# Side-chain substitutions in a minibinder against a MORN repeat variant

The target is a MORN repeat variant from Bacteroidota.

Target sequence: MINKDIELRLEDIDDRLFTKNDRNGYAVYFLDQNLTEPFTGEIYVKFNDAIESEAEYKNGYKNGIEHIYNSEGNLEQTNENRGNVIFGISKEYDEDGNTVIASIVYNNDYLRSVESVDNKIQEIKAYDDKFGESLPEYIQKLLKLSDEEVFNYEFKINNPYLNYKD

Starting binder sequence: MEEIEVKSVDGEPLRAEMEIAQRSENVFLVKTTVHLNDPDDDVDLSPLVDAANKVLAEKGLARLPALRMHPKRFKNVSVIHLRAIRA

The predicted pose of the binder on its target:
Amino acid sequence: MINKDIELRLEDIDDRLFTKNDRNGYAVYFLDQNLTEPFTGEIYVKFNDAIESEAEYKNGYKNGIEHIYNSEGNLEQTNENRGNVIFGISKEYDEDGNTVIASIVYNNDYLRSVESVDNKIQEIKAYDDKFGESLPEYIQKLLKLSDEEVFNYEFKINNPYLNYKD
Amino acid sequence: MEEIEVKSVDGEPLRAEMEIAQRSENVFLVKTTVHLNDPDDDVDLSPLVDAANKVLAEKGLARLPALRMHPKRFKNVSVIHLRAIRA
């Protein structure tokens, strides 16, 4: 469970869930067969009786925090999402739960990444200014963070920068 | 476990493995792990879907249309999840 205040949490195969594809082939979830009541809440996926992933959804789209677990049930990855794409910070972890990579991601495009090697934080991908100043405010704010601030970023429940504004 | 060949968006062959787990009497979960040549590679979903449909059809299963994809960059893989039902 990601957000303790969530009212609805369903497995992705729950027979109350209906889907269409977005333009990239990713699922958009609804509570009715006619696709008129978009899902808001959490959806989780099980594989071999263990939760492999869980994510927040808003108006049918993945929006908010996503957790991905390895086969041993340990957290392997955390992502911020907006509109079914990674948008914001993505972190990957080792088997002991330590961050190994943190990235700033714009619509699945990894702009900047930092890693820890021998307890030394270093940038492994620098932002090359591909989008100039056309990036959303949140992504621009994140890109100004130091390597340590990116690596030690703390995910927030209900982060307003992830609200998909119409 | 089934080995399949898929492609990057640039048309380069990539190796992948499919694992199928039955979730209920009629519902199956399919996990495809794609091995990337570069952590920034993207998987071309069309040949992946075609290969998955072939494997599933051989097992009497039909793919449901929705996909989910999770890149695991430090492991240099992309994991694509899909669902299947009895045909």

All structures and outcomes here are computational predictions, assessed at the interface, rather than measurements.

## Trial 1: L29I

L29I, in the binder's third strand, is predicted to leave binding about the same. Leucine and isoleucine both rest against target F47, which suggests that this aromatic patch accepts either hydrophobic shape. Elsewhere, binder R73 loses a hydrogen bond to target S113. The starting design remains the template, the best design so far, on which each trial builds.

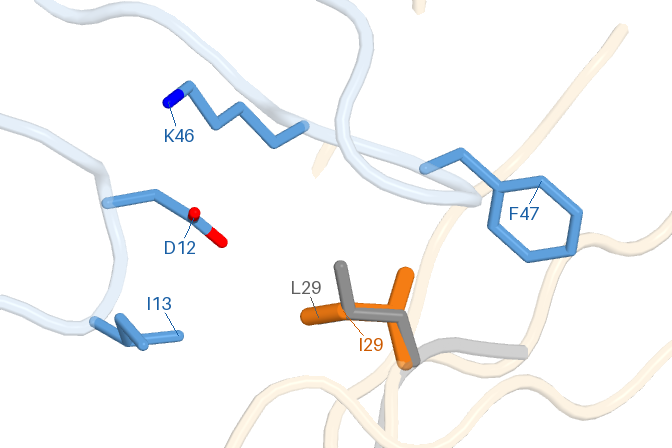
L29I near target I13, K46 and F47, with the old side chain gray, the new one orange and target residues blue. These views use one predicted model apiece and draw its polar contacts as dashes; the text goes by what most predictions agree on, which may be fewer bonds.

## Trial 2: E19L and H70R

With E19L in the second strand and H70R in the fourth, the design is predicted to bind far worse. In the template, E19 lies against target F47, while H70 hydrogen-bonds to target E66 and touches target I68. The variant cannot be placed reliably on the target, so its contacts are unknown and neither substitution can be singled out.

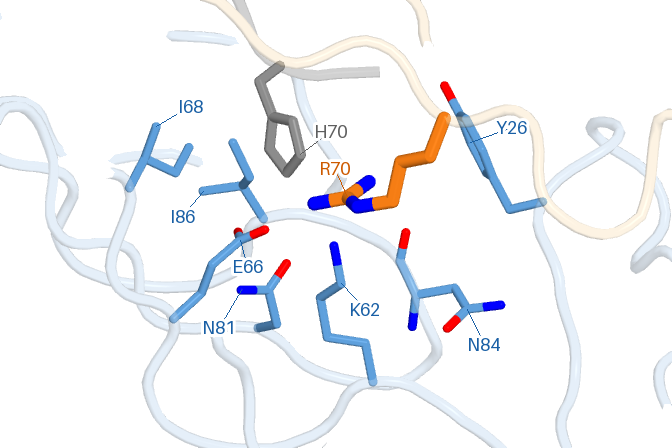
H70R laid onto the template's pose, near target K62, E66 and I68.

## Trial 3: E19P

E19P is expected to hurt greatly. The original glutamate leans on target F47, but the variant has no dependable pose for comparison. Proline lacks a backbone amide hydrogen and restricts the chain, so it may distort the second strand.

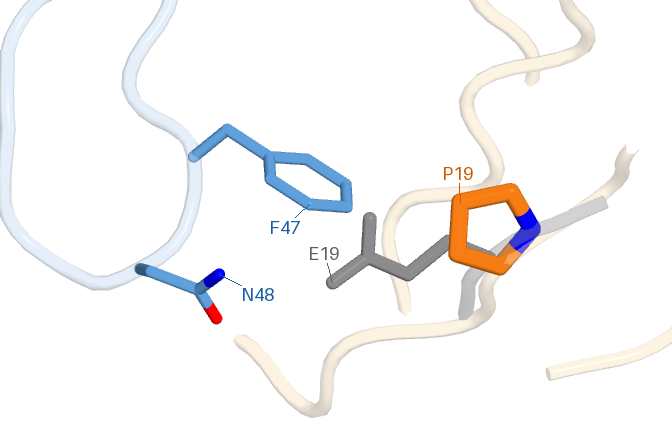
E19P laid onto the template's pose, beside target F47 and N48.

## Trial 4: K72R

K72R, in the fourth strand, makes little difference to predicted binding and is not kept. Both side chains lie along target E76 and form a salt bridge with it, so one long cation appears to serve as well as the other.

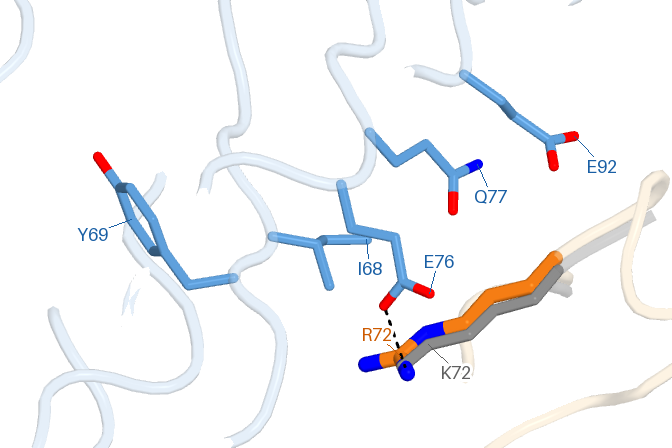
K72R among target I68, E76 and Q77.

## Trial 5: A66E

The fourth-strand substitution A66E is expected neither to help nor to hurt, and the template stands. Glutamate touches target A27 as alanine does, without finding a partner for its charge. Binder R83 also loses its hydrogen bond to the backbone of target D12.

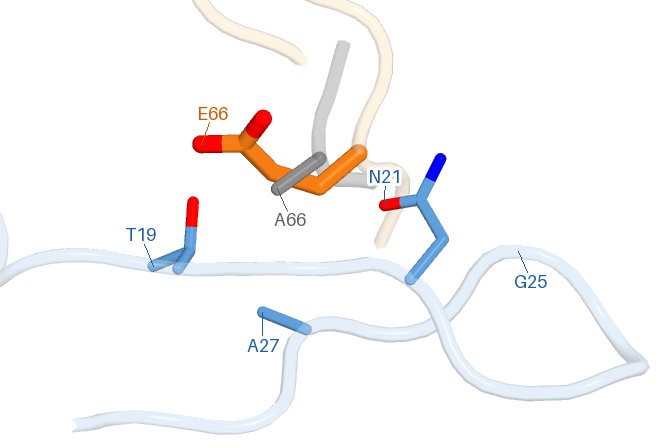
A66E near target T19, N21 and A27.

## Trial 6: P71H

P71H, in the fourth strand, is predicted to strengthen binding and enters the template. The backbone hydrogen bond to target Q77 persists, while proline's packing against target I86 and Y110 disappears. These contacts do not explain the gain, although histidine may let the strand adopt a more relaxed geometry.

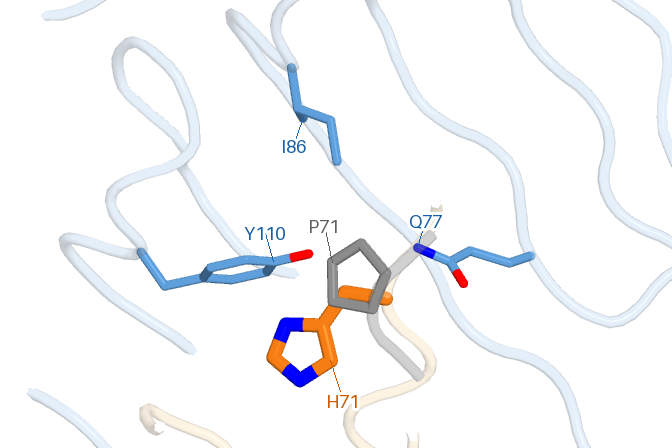
P71H beside target Q77, I86 and Y110.

## Trial 7: L45I

Predicted binding is essentially unchanged by L45I, in the first helix. Neither residue makes a lasting contact with the target here. Binder E19 loses a hydrogen bond to target N48, and binder R23 its packing against target K46, at no evident cost. The template keeps leucine.

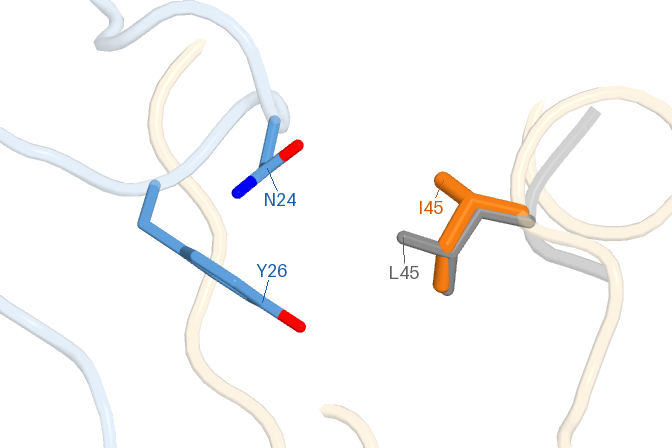
L45I with target N24 and Y26.

## Trial 8: L67I and H71P

Together, the fourth-strand substitutions L67I and H71P are predicted to weaken binding. L67 shares a backbone hydrogen bond with target G25, whereas isoleucine only grazes target G25 to A27. Proline keeps the backbone bond to target Q77 and meets target I86 again. Undoing trial 6 could account for the decline, so the effect of L67I itself is uncertain.

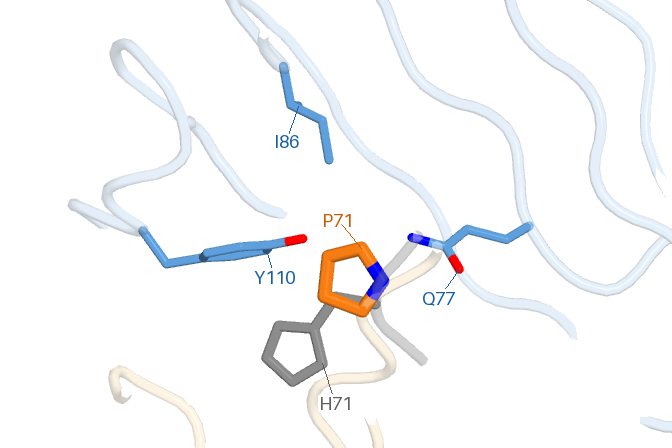
H71P beside target Q77, I86 and Y110.

## Trial 9: D42K

A design carrying the loop substitution D42K is predicted to bind far better and becomes the template. Aspartate has no persistent target contact, and lysine merely brushes target N108 and D109. Elsewhere, binder A66 gains a backbone hydrogen bond to target N21. The direct contacts hardly explain so large a gain; the charge reversal may ease the approach to an acidic surface.

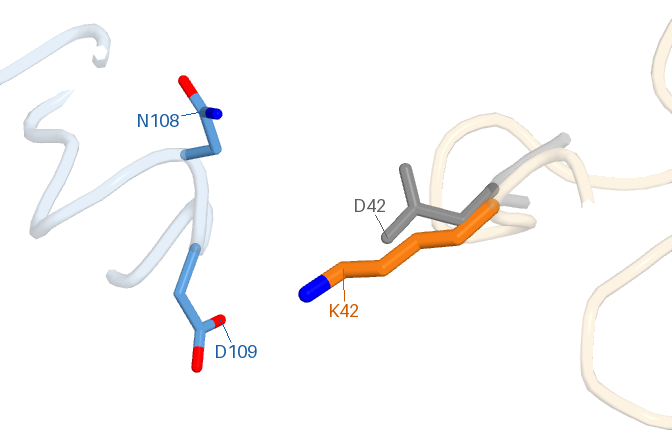
D42K near target N108 and D109.

## Trial 10: A21R and R73I

Combining A21R, in the second strand, with R73I, in the loop after the fourth, is expected to hurt severely. R21 stays against target F47 and adds a hydrogen bond to target N48. I73 retains the backbone bond to target E92 and contact with target Y110, but gives up arginine's packing against target I101 and hydrogen bond to target S113. Lost reach at position 73 or added bulk at 21 could be responsible.

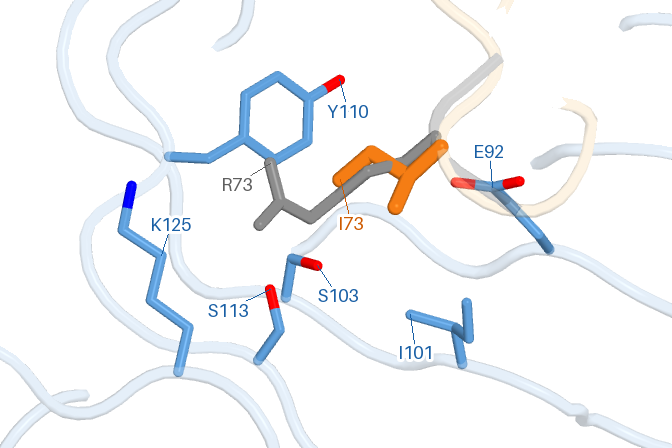
R73I among target E92, I101, Y110 and S113.

## Trial 11: R68E and K72F

R68E and K72F, both in the fourth strand, are expected to help, and the pair joins the template. Position 68 trades a salt bridge with target D12 and contact with target V45 for a salt bridge with target K62, despite the like charge of nearby target E66. F72 forfeits lysine's salt bridge with target E76 but spreads its ring over target I68, E76 and Q77. Either the new ion pair or the broader packing may supply the gain.

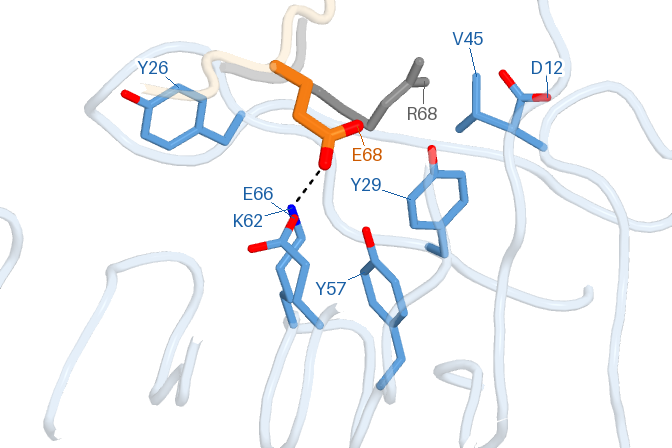
R68E with target D12, V45, K62 and E66.

## Trial 12: R23Q and P65M

R23Q in the second strand and P65M in the fourth are predicted to strengthen binding, and both are carried forward. Glutamine loses arginine's salt bridge with target E11 but hydrogen-bonds to target D12, while keeping contacts with target I13 and the backbone of target K46. Where proline scarcely reaches the surface, the longer methionine lies across target T19, N21 and A27. Binder L45 and A66 also settle against target Y26. The fit appears closer, though the credit cannot be divided.

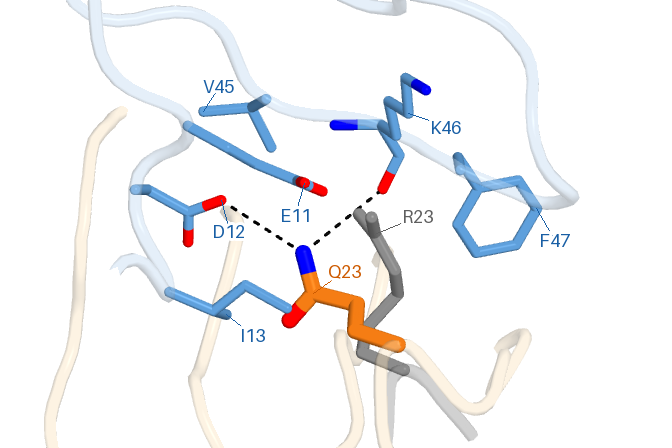
R23Q among target E11, D12, I13 and K46.

## Trial 13: M65Q and R83L

The design with M65Q and the fifth-strand substitution R83L is predicted to bind worse. Q65 offers a backbone hydrogen bond to target N21 in place of methionine's packing. Leucine cannot reproduce the salt bridge and hydrogen bond between binder R83 and target D12. Either loss could matter, and both substitutions are dropped.

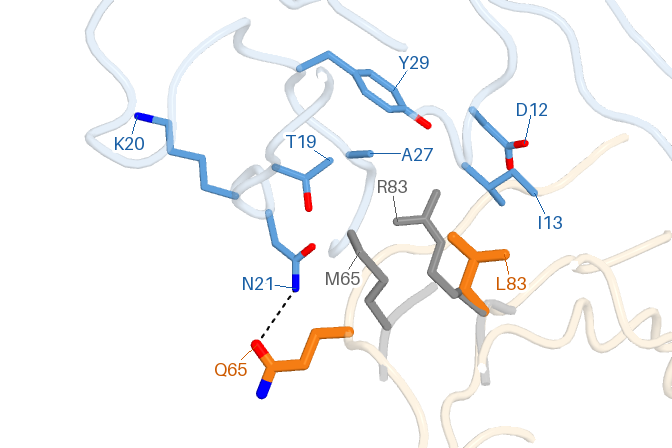
M65Q and R83L near target D12, T19, N21 and A27.

## Trial 14: L45I and H70I

Pairing L45I with H70I is expected to hurt. I70 still meets target I68, but lacks the polar ring that hydrogen-bonds to target E66. I45 largely withdraws from target Y26. Although L45I is neutral in trial 7, leucine now has a contact to lose, so H70I cannot be assumed to act alone.

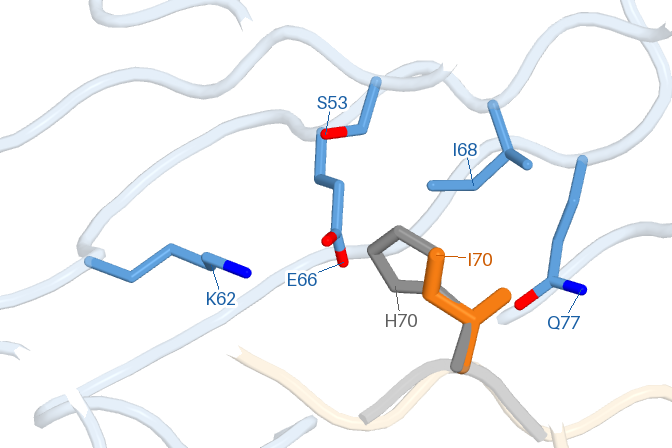
H70I near target K62, E66 and I68.

## Trial 15: D40Y and L67N

D40Y, in a loop, and L67N are predicted to weaken binding sharply. Tyrosine rests on target Y110 and K125 and hydrogen-bonds to target S113, but sacrifices aspartate's salt bridge with that lysine. At position 67, backbone pairing moves from target A27 to G25, and binder L45 and A66 leave target Y26. The new contacts apparently fail to offset the lost ion pair, the altered pairing, or both.

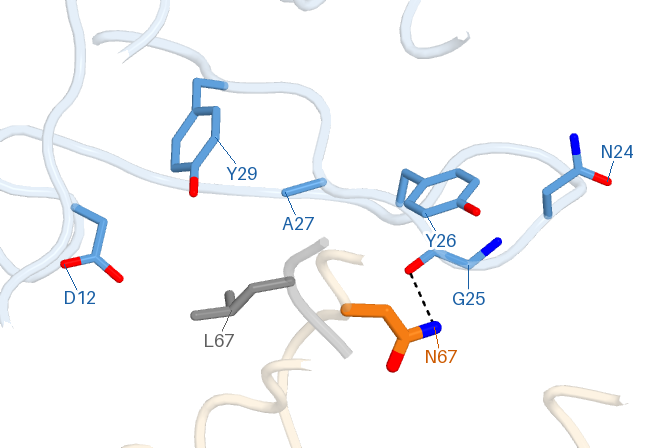
L67N beside target G25, Y26 and A27.

## Trial 16: H71Y and R83V

With H71Y and R83V, the binder is predicted to bind much worse. Tyrosine preserves the contacts that histidine makes in this template, with target Q77 and Y110. Valine touches target I13 but abandons arginine's bonds to target D12. As in trial 13, this suggests a role for binder R83, though neither trial isolates it.

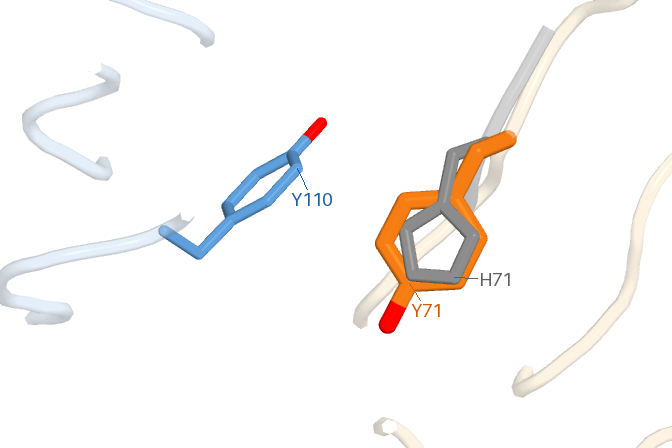
H71Y beside target Y110.

## Trial 17: F72V

F72V alone is expected to hurt greatly. Valine maintains contact with target E76 but no longer reaches target I68, probably because it is too short. Distant contacts also lapse, including binder Q23 with target D12 and binder L45 with target Y26, hinting at a wider shift. The template is unchanged.

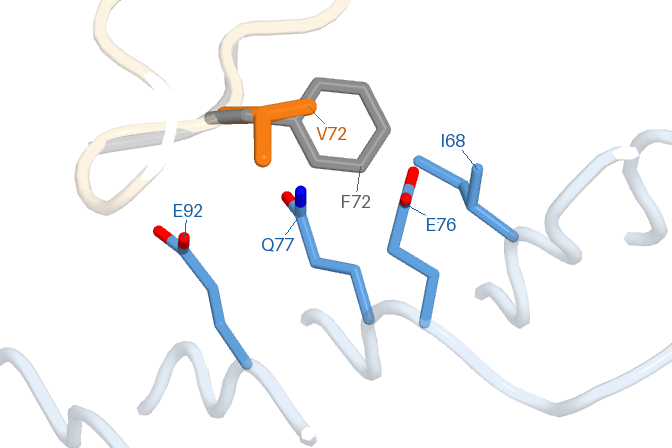
F72V among target I68, E76 and Q77.

## Trial 18: F72I

F72I is predicted to weaken binding by a large margin. Like valine, isoleucine touches target E76 and misses target I68, and the same Q23 and L45 contacts of the binder disappear. Hydrophobicity alone seems insufficient. Since lysine and arginine perform alike in an earlier template, the site may favor reach or disfavor branching near the backbone.

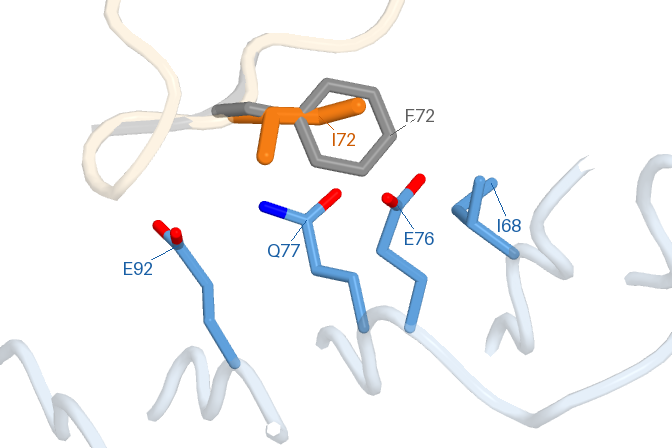
F72I among target I68, E76 and Q77.

## The final design and what the target wants

The best design is the template from trial 12. It carries R23Q, D42K, P65M, R68E, P71H and K72F, and is predicted to bind far better than the start, with a confidently modelled interface.

Final binder sequence: MEEIEVKSVDGEPLRAEMEIAQQSENVFLVKTTVHLNDPDDKVDLSPLVDAANKVLAEKGLARLMALEMHHFRFKNVSVIHLRAIRA

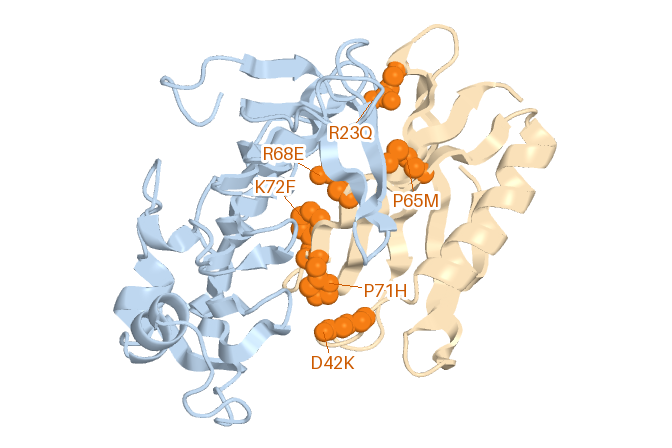
The final complex, with the target pale blue, the binder pale orange and side chains that differ from the start as orange spheres.

The predictions favor a binder whose fourth strand and following loop lie along the target, with backbone hydrogen bonds from positions 67, 71 and 73–74 to target A27, Q77 and E92, respectively. Single substitutions support histidine over proline at 71, phenylalanine at 72 spanning target I68 and E76, and lysine over aspartate at 42.

Paired substitutions give less certain support to a long hydrophobic side chain at binder position 65, an acid at 68 facing target K62, and a neutral amide at 23 facing target D12. They also favor retaining the binder's leucines at 45 and 67, hydrogen-bonding H70 and R73, and the salt bridges from D40 to target K125 and from R83 to target D12. Target F47 is covered by binder E19, A21, L29 and K31, with isoleucine also tolerated at 29.

The predictions argue against proline at binder position 19, valine or isoleucine at 72 and, more tentatively, hydrophobic replacements for the polar residues at 40, 70, 73 and 83.